# A minibinder against bacterial S-adenosylhomocysteine hydrolase

## The starting design

The starting design was a helical minibinder of 85 residues, directed at a bacterial S-adenosylhomocysteine hydrolase, or possibly one domain of it. All structures and binding changes here were computed from modelled interfaces, not measured.

Target sequence: MTQKYYQNSFKFKALDRIRRMTANVVLREDIEDMGSPRQVSRCFKDLVQMGELVKIGYGIYAKAYVSETLNKPVIQGGFGQACKEALTKLGIQWEPGSAEQTYNAGLSTQVPVRTVVQLKSRFRGHLTYGNRKLIVEKGINAK

Starting binder: MSKNLKKYLKVYDKVLKIMDEFAKTGNAKKAFEDIYKLLGDEFSEEEVDLFTSYLIEAQGKMPRKEFKKFLFEAVVKFYEKKEKQ

Modelled complex:
Amino acid sequence: MTQKYYQNSFKFKALDRIRRMTANVVLREDIEDMGSPRQVSRCFKDLVQMGELVKIGYGIYAKAYVSETLNKPVIQGGFGQACKEALTKLGIQWEPGSAEQTYNAGLSTQVPVRTVVQLKSRFRGHLTYGNRKLIVEKGINAK
Amino acid sequence: MSKNLKKYLKVYDKVLKIMDEFAKTGNAKKAFEDIYKLLGDEFSEEEVDLFTSYLIEAQGKMPRKEFKKFLFEAVVKFYEKKEKQ
């Protein structure tokens, strides 16, 4: 069996597992049991190139599809929800940002313009999608 | 009825149909694609993403009657914010 054939079989099995997951966020650890570190890294690279995933952070991916309208890969369910799911899946305690909390309390009809959270535990990573990023409010967690 | 109001009502009607279908099927991909198609000439991917995600969240928090009122105001404010940019 050639190396290319073996890696393609690994990628197929990994994609099948990923597609069966109910979560939209895929962490590197979700498939680390399936192969060597190099096989796993190549698999994620390939799935991103295929448009099955979008990388949003270090070892953090979101399920994606190729939009017929935009003619590019887009995150299923949007970047904001992917960020919140990622923080939860990583065990990071978080709350909506101050503006979003105000919206939720009053059932605001004004759509948020950015993805903002408050962190209640430490997160040292960054979550990005193109020029967009997860914004972390400081000071609001104090006291 | 003013020109802006007619436009907002037409967009509201189309978005409501998209959101009604989503409520029945749970098909988020189709909802996002339909709204990209509807609004993509006027709004960026980021703006449509944020709009659609927020509508999905709001739809899950209220009965349909209340969602219809919420949606019309959200459409109006979405266009009004664009005009200020």
């Amino acid at each position: 069996m050639t190396q290319k054939y073996y890696q393609n079989s690994f990628k197929f099995k990994a994609l099948d597992r990923i597609r069966r997951m109910t979560a939209n966020v895929v962490l590197r650890e979700d498939i680390e049991d399936m192969g060597s570190p190099r096989q796993v890294s190549r698999c994620f690279k390939d799935l991103v190139q295929m448009g099955e995933l979008v990388k949003i952070g270090y070892g953090i991916y979101a399920k994606a599809y190729v939009s017929e309208t935009l003619n590019k890969p887009v995150i299923q369910g949007g970047f904001g929800q992917a960020c919140k799911e990622a923080l939860t899946k990583l065990g990071i305690q978080w709350e909506p940002g101050s503006a979003e909390q105000t919206y939720n309390a009053g059932l605001s009809t004004q759509v948020p313009v950015r993805t903002v959270v408050q962190l209640k535990s430490r997160f040292r990573g960054h979550l990005t999608y193109g020029n967009r990023k997860l914004i972390v409010e400081k000071g609001i967690n104090a006291k | 009825m003013s020109k802006n109001l007619k436009k907002y009502l037409k967009v509201y009607d189309k978005v409501l149909k998209i959101m009604d279908e989503f409520a029945k099927t749970g098909n988020a991909k189709k909802a996002f694609e339909d709204i990209y198609k509807l609004l993509g000439d006027e709004f960026s991917e980021e703006e449509v993403d944020l709009f659609t995600s927020y509508l999905i969240e709001a739809q899950g928090k209220m009965p349909r009657k209340e969602f219809k009122k919420f949606l019309f105001e959200a459409v109006v404010k979405f266009y009004e914010k664009k005009e200020k940019q």

Binder helix 2 lay along a strand and loops of the target. Its Glu33 hydrogen-bonded to target Tyr65, Ser67 and Thr69, while Phe32 rested on target Gly77 and Tyr36 on target Thr69 and Leu70.

On helix 3, Glu45 formed a salt bridge with target Lys72, and Glu46 and Asp49 paired with target Arg132. Binder Glu57 sat near the like charge of target Glu100. The rest of the interface, from helices 3 and 4, covered the target loop around Val111.

Below, mutated positions belong to the binder and their contact partners to the target.

## The acidic stretch of helix 3

The first candidate, Glu47 to Gln, left predicted binding essentially unchanged. Neither side chain made steady contact with the target, which probably explains why removing the charge mattered so little. The starting design was kept.

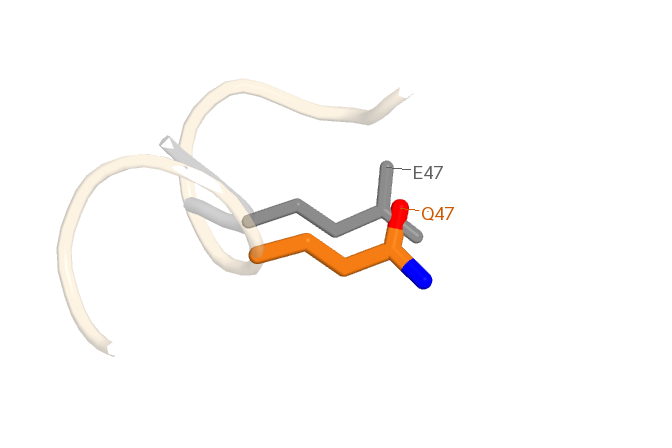
Glu47 to Gln, with no target residue near enough to draw; close-ups show old side chains in gray, new ones in orange and target residues in blue. These views use one predicted model apiece and draw its polar contacts as dashes; a bond that most other predictions lack is treated as absent in the text.

Glu45 to Leu with Phe51 to Trp greatly reduced predicted binding. Glu45 had paired with Lys72, hydrogen-bonded to Tyr129 and packed against Leu70, and Phe51 had touched Val111. The candidate could not be placed reliably. Leucine cannot make those polar bonds and tryptophan needs more room, so either could have been responsible.

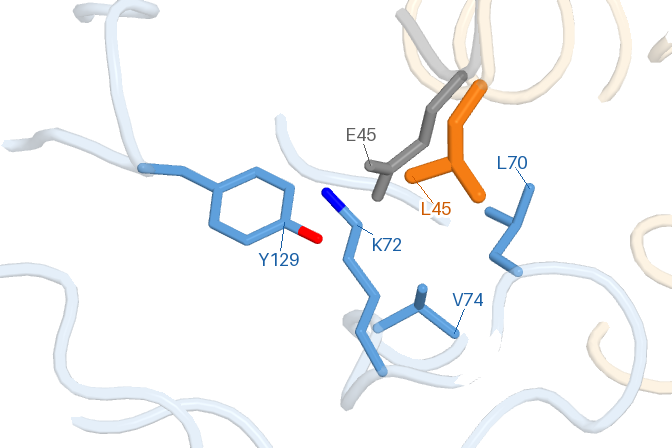
Glu45 to Leu, overlaid on the earlier pose, with target Leu70, Lys72, Val74 and Tyr129.

## Helix 2 and the surface around target Tyr65

With Phe32 to Thr and Glu33 to His, predicted binding stayed about level. Thr32 hydrogen-bonded to the Gly77 backbone and packed against Tyr65 and Gln76. His33 held on to Tyr65 but lacked the glutamate's bonds to Ser67 and Thr69. The binder shifted, gaining contact with Val74 and the Phe79 backbone and losing some with Thr109. Gains and losses may have cancelled, and the pair was not kept.

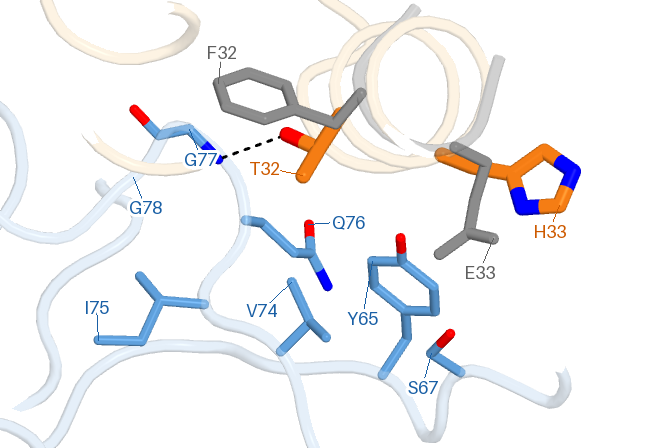
Phe32 to Thr and Glu33 to His, with target Tyr65, Ser67, Gln76 and Gly77.

Phe32 to Val alone was predicted to destabilize the complex severely, leaving its arrangement uncertain. Valine is shaped much like threonine but has no hydroxyl. It may have given up the ring's packing on Gly77 without offering a hydrogen bond in return.

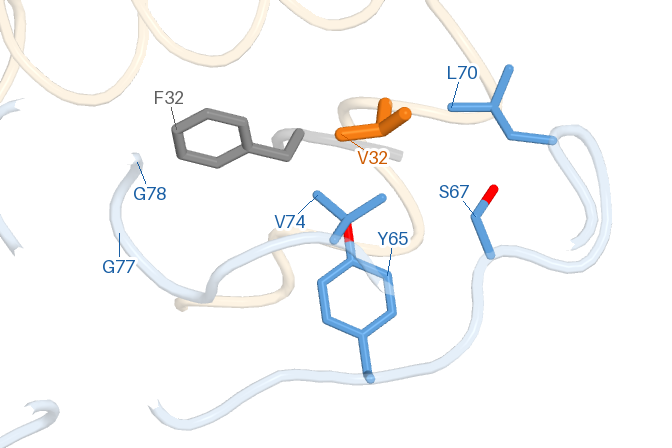
Phe32 to Val, with target Tyr65, Val74, Gly77 and Gly78.

The candidate carrying Glu33 to Asp and Lys37 to Arg was a poorer predicted binder, with no dependable pose. Lys37 had only grazed Thr69, whereas Glu33 had bonded to Tyr65, Ser67 and Thr69. Both mutations preserved charge while changing reach, and their effects could not be separated.

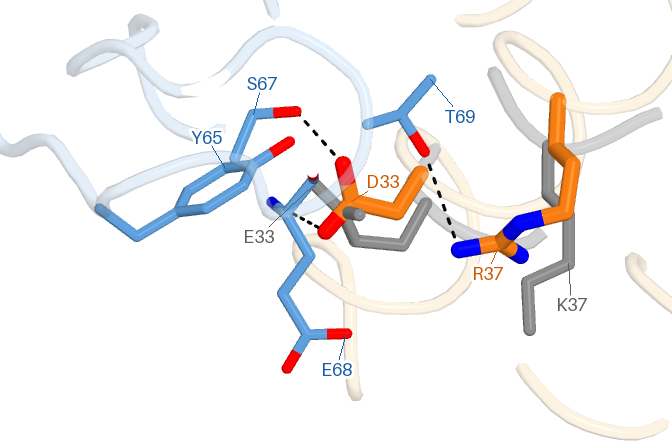
Glu33 to Asp and Lys37 to Arg, with target Tyr65, Ser67, Glu68 and Thr69.

Combining Glu33 to Leu, Tyr36 to Leu and Glu57 to Ser reduced predicted binding sharply. The new contacts could not be established. Serine removed a like charge near Glu100, but any benefit was perhaps outweighed by losing Glu33's hydrogen bonds and the tyrosine ring's packing on Thr69 and Leu70.

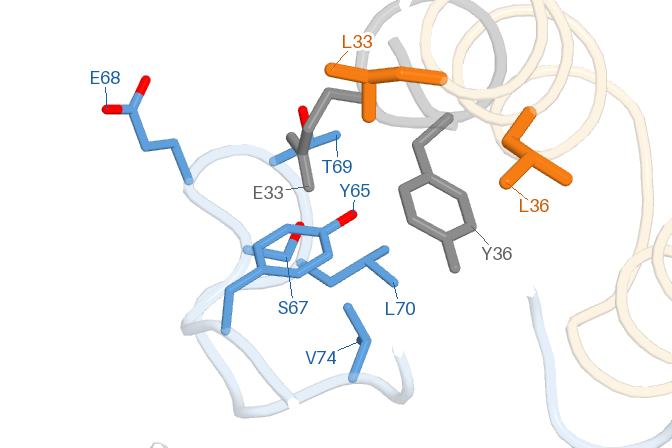
Glu33 to Leu and Tyr36 to Leu, overlaid on the earlier pose, with target Tyr65, Ser67, Thr69 and Leu70.

## Helices 3 and 4 and the target's Val111 loop

Phe32 to His, Glu46 to Asp and Lys77 to Trp together made a much poorer predicted binder. The original residues had packed on Gly77, paired with Arg132 and hydrogen-bonded to Thr109, respectively. With all these regions altered and no clear pose, the cause remained open.

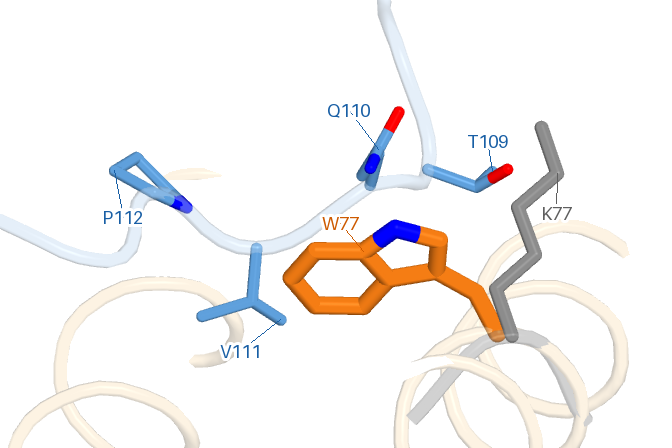
Lys77 to Trp, overlaid on the earlier pose, with target Thr109, Gln110, Val111 and Pro112.

Tyr54 to Lys, Glu73 to Leu and Ala74 to Leu improved predicted binding, and this candidate became the best design so far. Tyr54 had bonded to the Ser108 backbone and packed on Val111 and Pro112, whereas Lys54 lay against Tyr103. Leu73 lost the glutamate's contact with Thr109, and Leu74 only brushed Tyr103.

Elsewhere, binder Glu46 and Glu47 reached Val113, binder Lys77 moved from Thr109 to Tyr103, and binder Glu57 no longer sat near Glu100. Repacking and reduced repulsion may both have helped, but no one mutation could be credited.

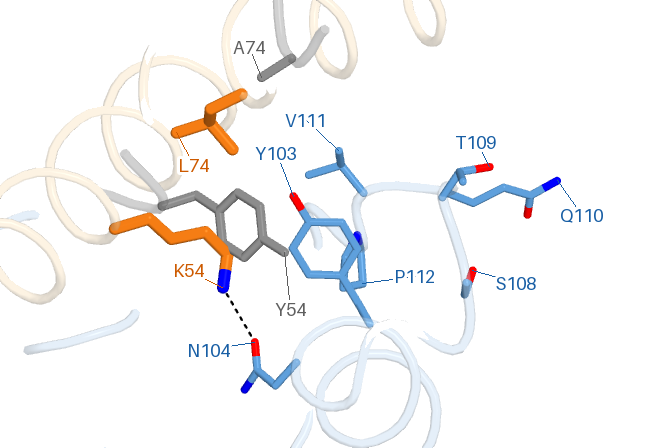
Tyr54 to Lys and Ala74 to Leu, with target Tyr103, Ser108, Thr109, Val111 and Pro112.

On that new background, Lys54 to Phe caused a large drop in predicted binding. Lysine had packed on Tyr103, while phenylalanine yielded no trustworthy pose. Since the starting design had accommodated tyrosine here, the missing polar tip may have mattered more than the ring itself.

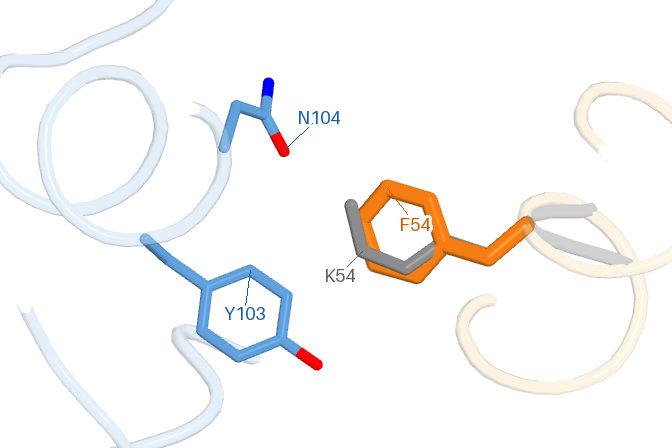
Lys54 to Phe, overlaid on the earlier pose, with target Tyr103 and Asn104.

## Helix 2 and the target backbone near Gly77

Phe32 to Gln with Glu33 to Asp was predicted to stabilize the complex, and both were carried forward. Where phenylalanine had simply rested on Gly77, Gln32 hydrogen-bonded to the backbone of Ile75 and Gly77 and packed on Tyr65. An amide can both donate and accept hydrogen bonds, which suits exposed loop backbone. Asp33 kept the bonds to Tyr65, Ser67 and Thr69.

Binder Lys29 and Tyr36 also gained packing, although binder Ser53 lost its bond to Gly77. Asp33 had earlier appeared in a poorer candidate, so its value may depend on its neighbours.

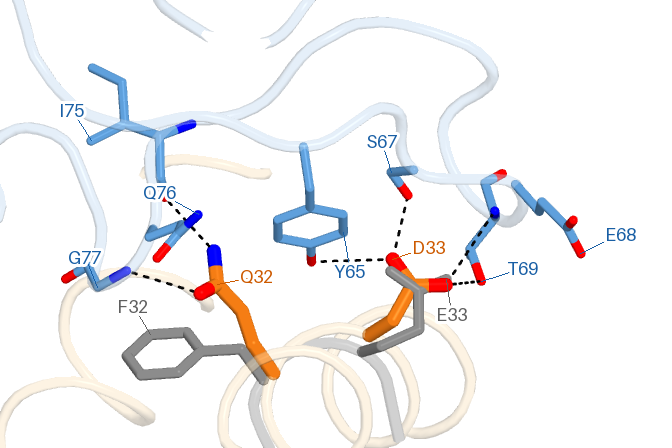
Phe32 to Gln and Glu33 to Asp, with target Tyr65, Ser67, Thr69, Ile75 and Gly77.

## Helix 4 and target Thr109 to Val113

Leu74 to Phe and Lys81 to Gln gave a better predicted binder, which became the best design so far. Leu74 had hardly reached Tyr103, but Phe74 packed on Val111, a natural hydrophobic partner. Lys81 had lain against Val111 and Val113, while Gln81 packed on Gln110 and Val111 and hydrogen-bonded to the Val111 backbone. Either could have contributed, even though binder Phe78 lost touch with Val111 and binder Lys77 with Tyr103.

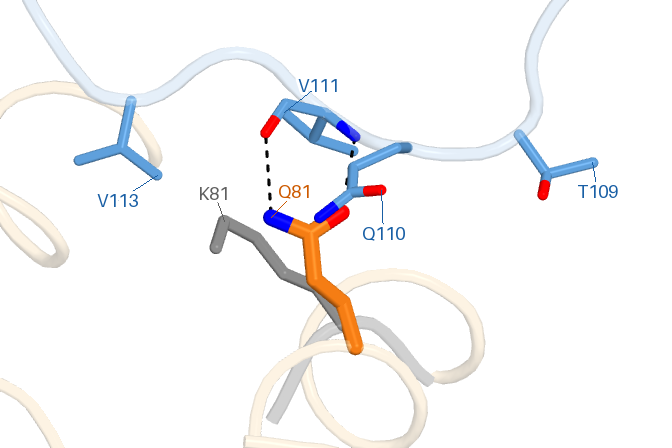
Lys81 to Gln, with target Thr109, Gln110, Val111 and Val113.

Lys77 to Arg improved predicted binding and was retained. The lysine had by then been resting on Val111, and arginine packed on Thr109 instead. Binder Lys54 and Phe78 both gained contact with Val111. The longer side chain may have let its neighbours settle more closely around the loop.

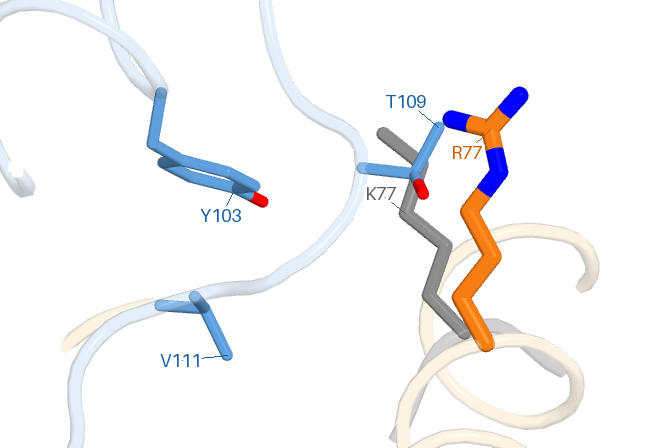
Lys77 to Arg, with target Tyr103, Thr109 and Val111.

## Aromatic and charged positions on helices 2 and 3

Tyr36 to Arg with Leu50 to Phe was predicted to destabilize the complex substantially. Tyr36 had covered Thr69, Leu70 and Val74, of which arginine kept only Leu70. Phe50 exchanged leucine's contact with Val113 for Tyr103 and Pro112 while staying on Val111. Binder Lys54 and Phe74 lost Val111, and binder Arg77 lost Thr109, suggesting that the larger ring may have crowded them out.

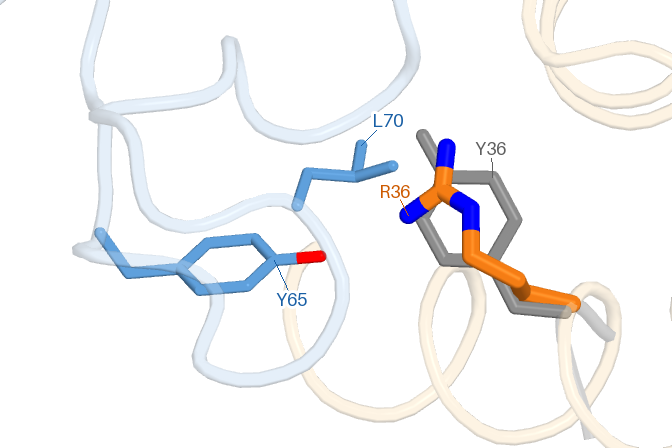
Tyr36 to Arg, with the old binder overlaid on the new pose, beside target Tyr65 and Leu70.

After Glu46 to Gln and Lys54 to Asn, predicted binding fell steeply. In the best design so far, Glu46 packed on Val113 and Arg132, and Lys54 now formed a salt bridge with Glu100 besides touching Val111. The candidate's placement was uncertain, but both mutations removed a charge that complemented the nearby target surface. Asparagine also has much less reach than lysine.

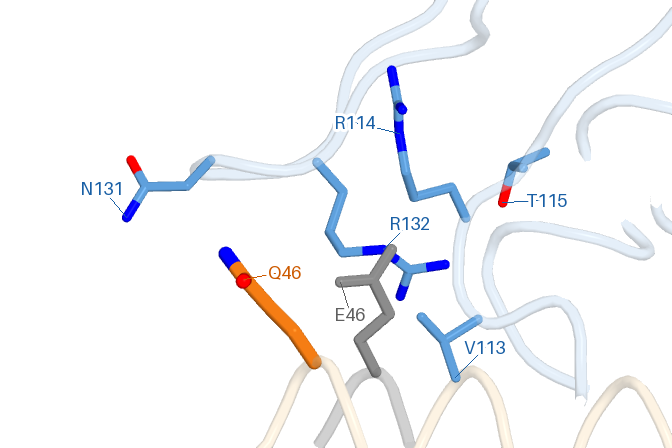
Glu46 to Gln, with target Val113, Arg114, Thr115 and Arg132.

Tyr36 to Phe plus Asp49 to His produced a far poorer predicted binder that lacked a reliable pose. Phenylalanine retained the ring that had covered Thr69, Leu70 and Val74, whereas histidine removed the acid that had lain on Gly78 and paired with Arg132. The lost salt bridge seemed the likelier cause, though neither mutation was tested alone.

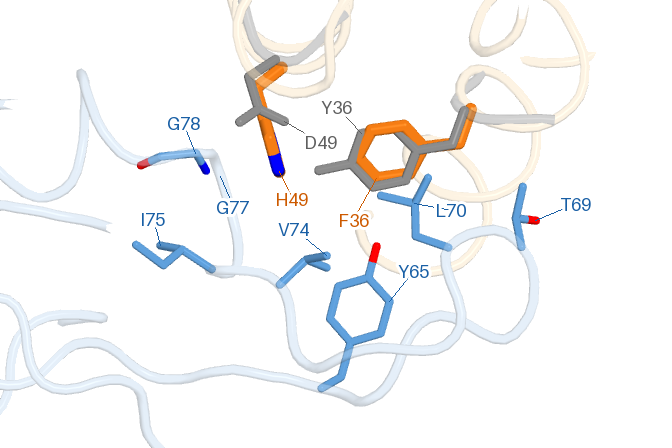
Tyr36 to Phe and Asp49 to His, with target Thr69, Leu70, Val74 and Gly78.

Gln32 to Arg, Glu46 to Phe and Lys54 to Met strongly reduced predicted binding. No convincing arrangement emerged. Arginine may have been too long for glutamine's backbone bonds to Ile75 and Gly77, phenylalanine removed the negative charge beside Arg132, and methionine could not form a salt bridge with Glu100.

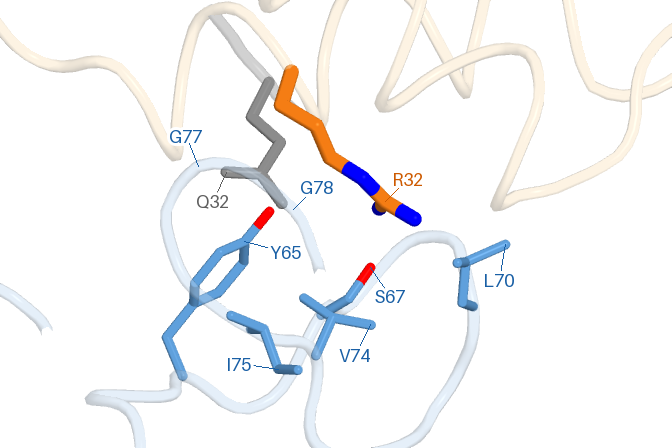
Gln32 to Arg, overlaid on the earlier pose, with target Tyr65, Ile75 and Gly77.

Lys37 to Ile together with Glu46 to Tyr was a much poorer predicted binder, and its contacts were unresolved. Lys37 had made only glancing contact with Thr69. Replacing the glutamate against Val113 and Arg132 with a bulky ring was therefore the more plausible cause, although isoleucine is also less favorable in a helix.

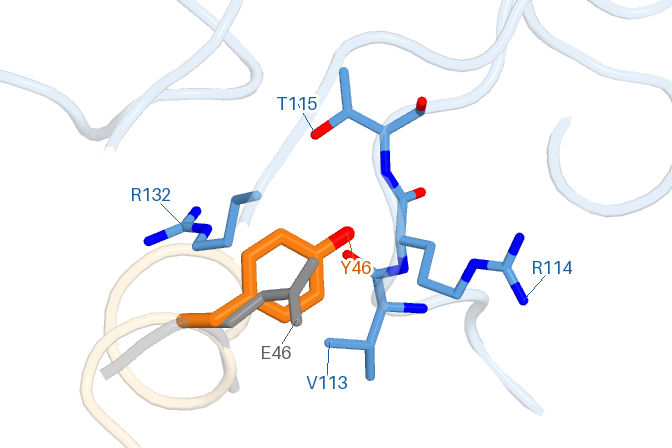
Glu46 to Tyr, overlaid on the earlier pose, with target Val113, Arg114, Thr115 and Arg132.

## The final design

The best design overall was the candidate that introduced Arg77. It also carried Gln32, Asp33, Lys54, Leu73, Phe74 and Gln81. Its predicted binding was far better than that of the start, and its interface was modelled with confidence.

Final binder: MSKNLKKYLKVYDKVLKIMDEFAKTGNAKKAQDDIYKLLGDEFSEEEVDLFTSKLIEAQGKMPRKEFKKFLFLFVVRFYEQKEKQ

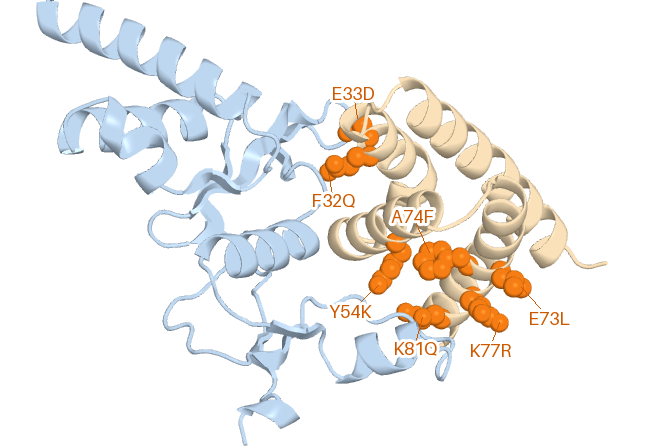
The final complex, with the target in pale blue, the binder in pale orange and side chains that differ from the start as orange spheres.

## What this target wants

On helix 2, the predictions favor polar side chains that fit the target's hydroxyls and exposed backbone. Gln32 bonded to the backbone of target Ile75 and Gly77, and an acid at position 33 engaged target Tyr65, Ser67 and Thr69. Tyr36 covered the adjoining patch at target Leu70 and Val74.

On helix 3, they favor complementary charges: Glu45 opposite target Lys72, Glu46 and Asp49 beside target Arg132, and Lys54 near target Glu100. Around target Val111, they favor hydrophobic packing from Leu50, Phe74 and Phe78, flanked by Arg77 against target Thr109 and Gln81 bonding to the loop backbone.

The clearest substitutions to avoid are valine at position 32 and phenylalanine at 54, each of which greatly reduced predicted binding on its own. Candidates that replaced Tyr36, Glu45, Glu46, Asp49 or Leu50 also fared badly. Those always carried other mutations too, so the case for keeping each individual residue is less certain.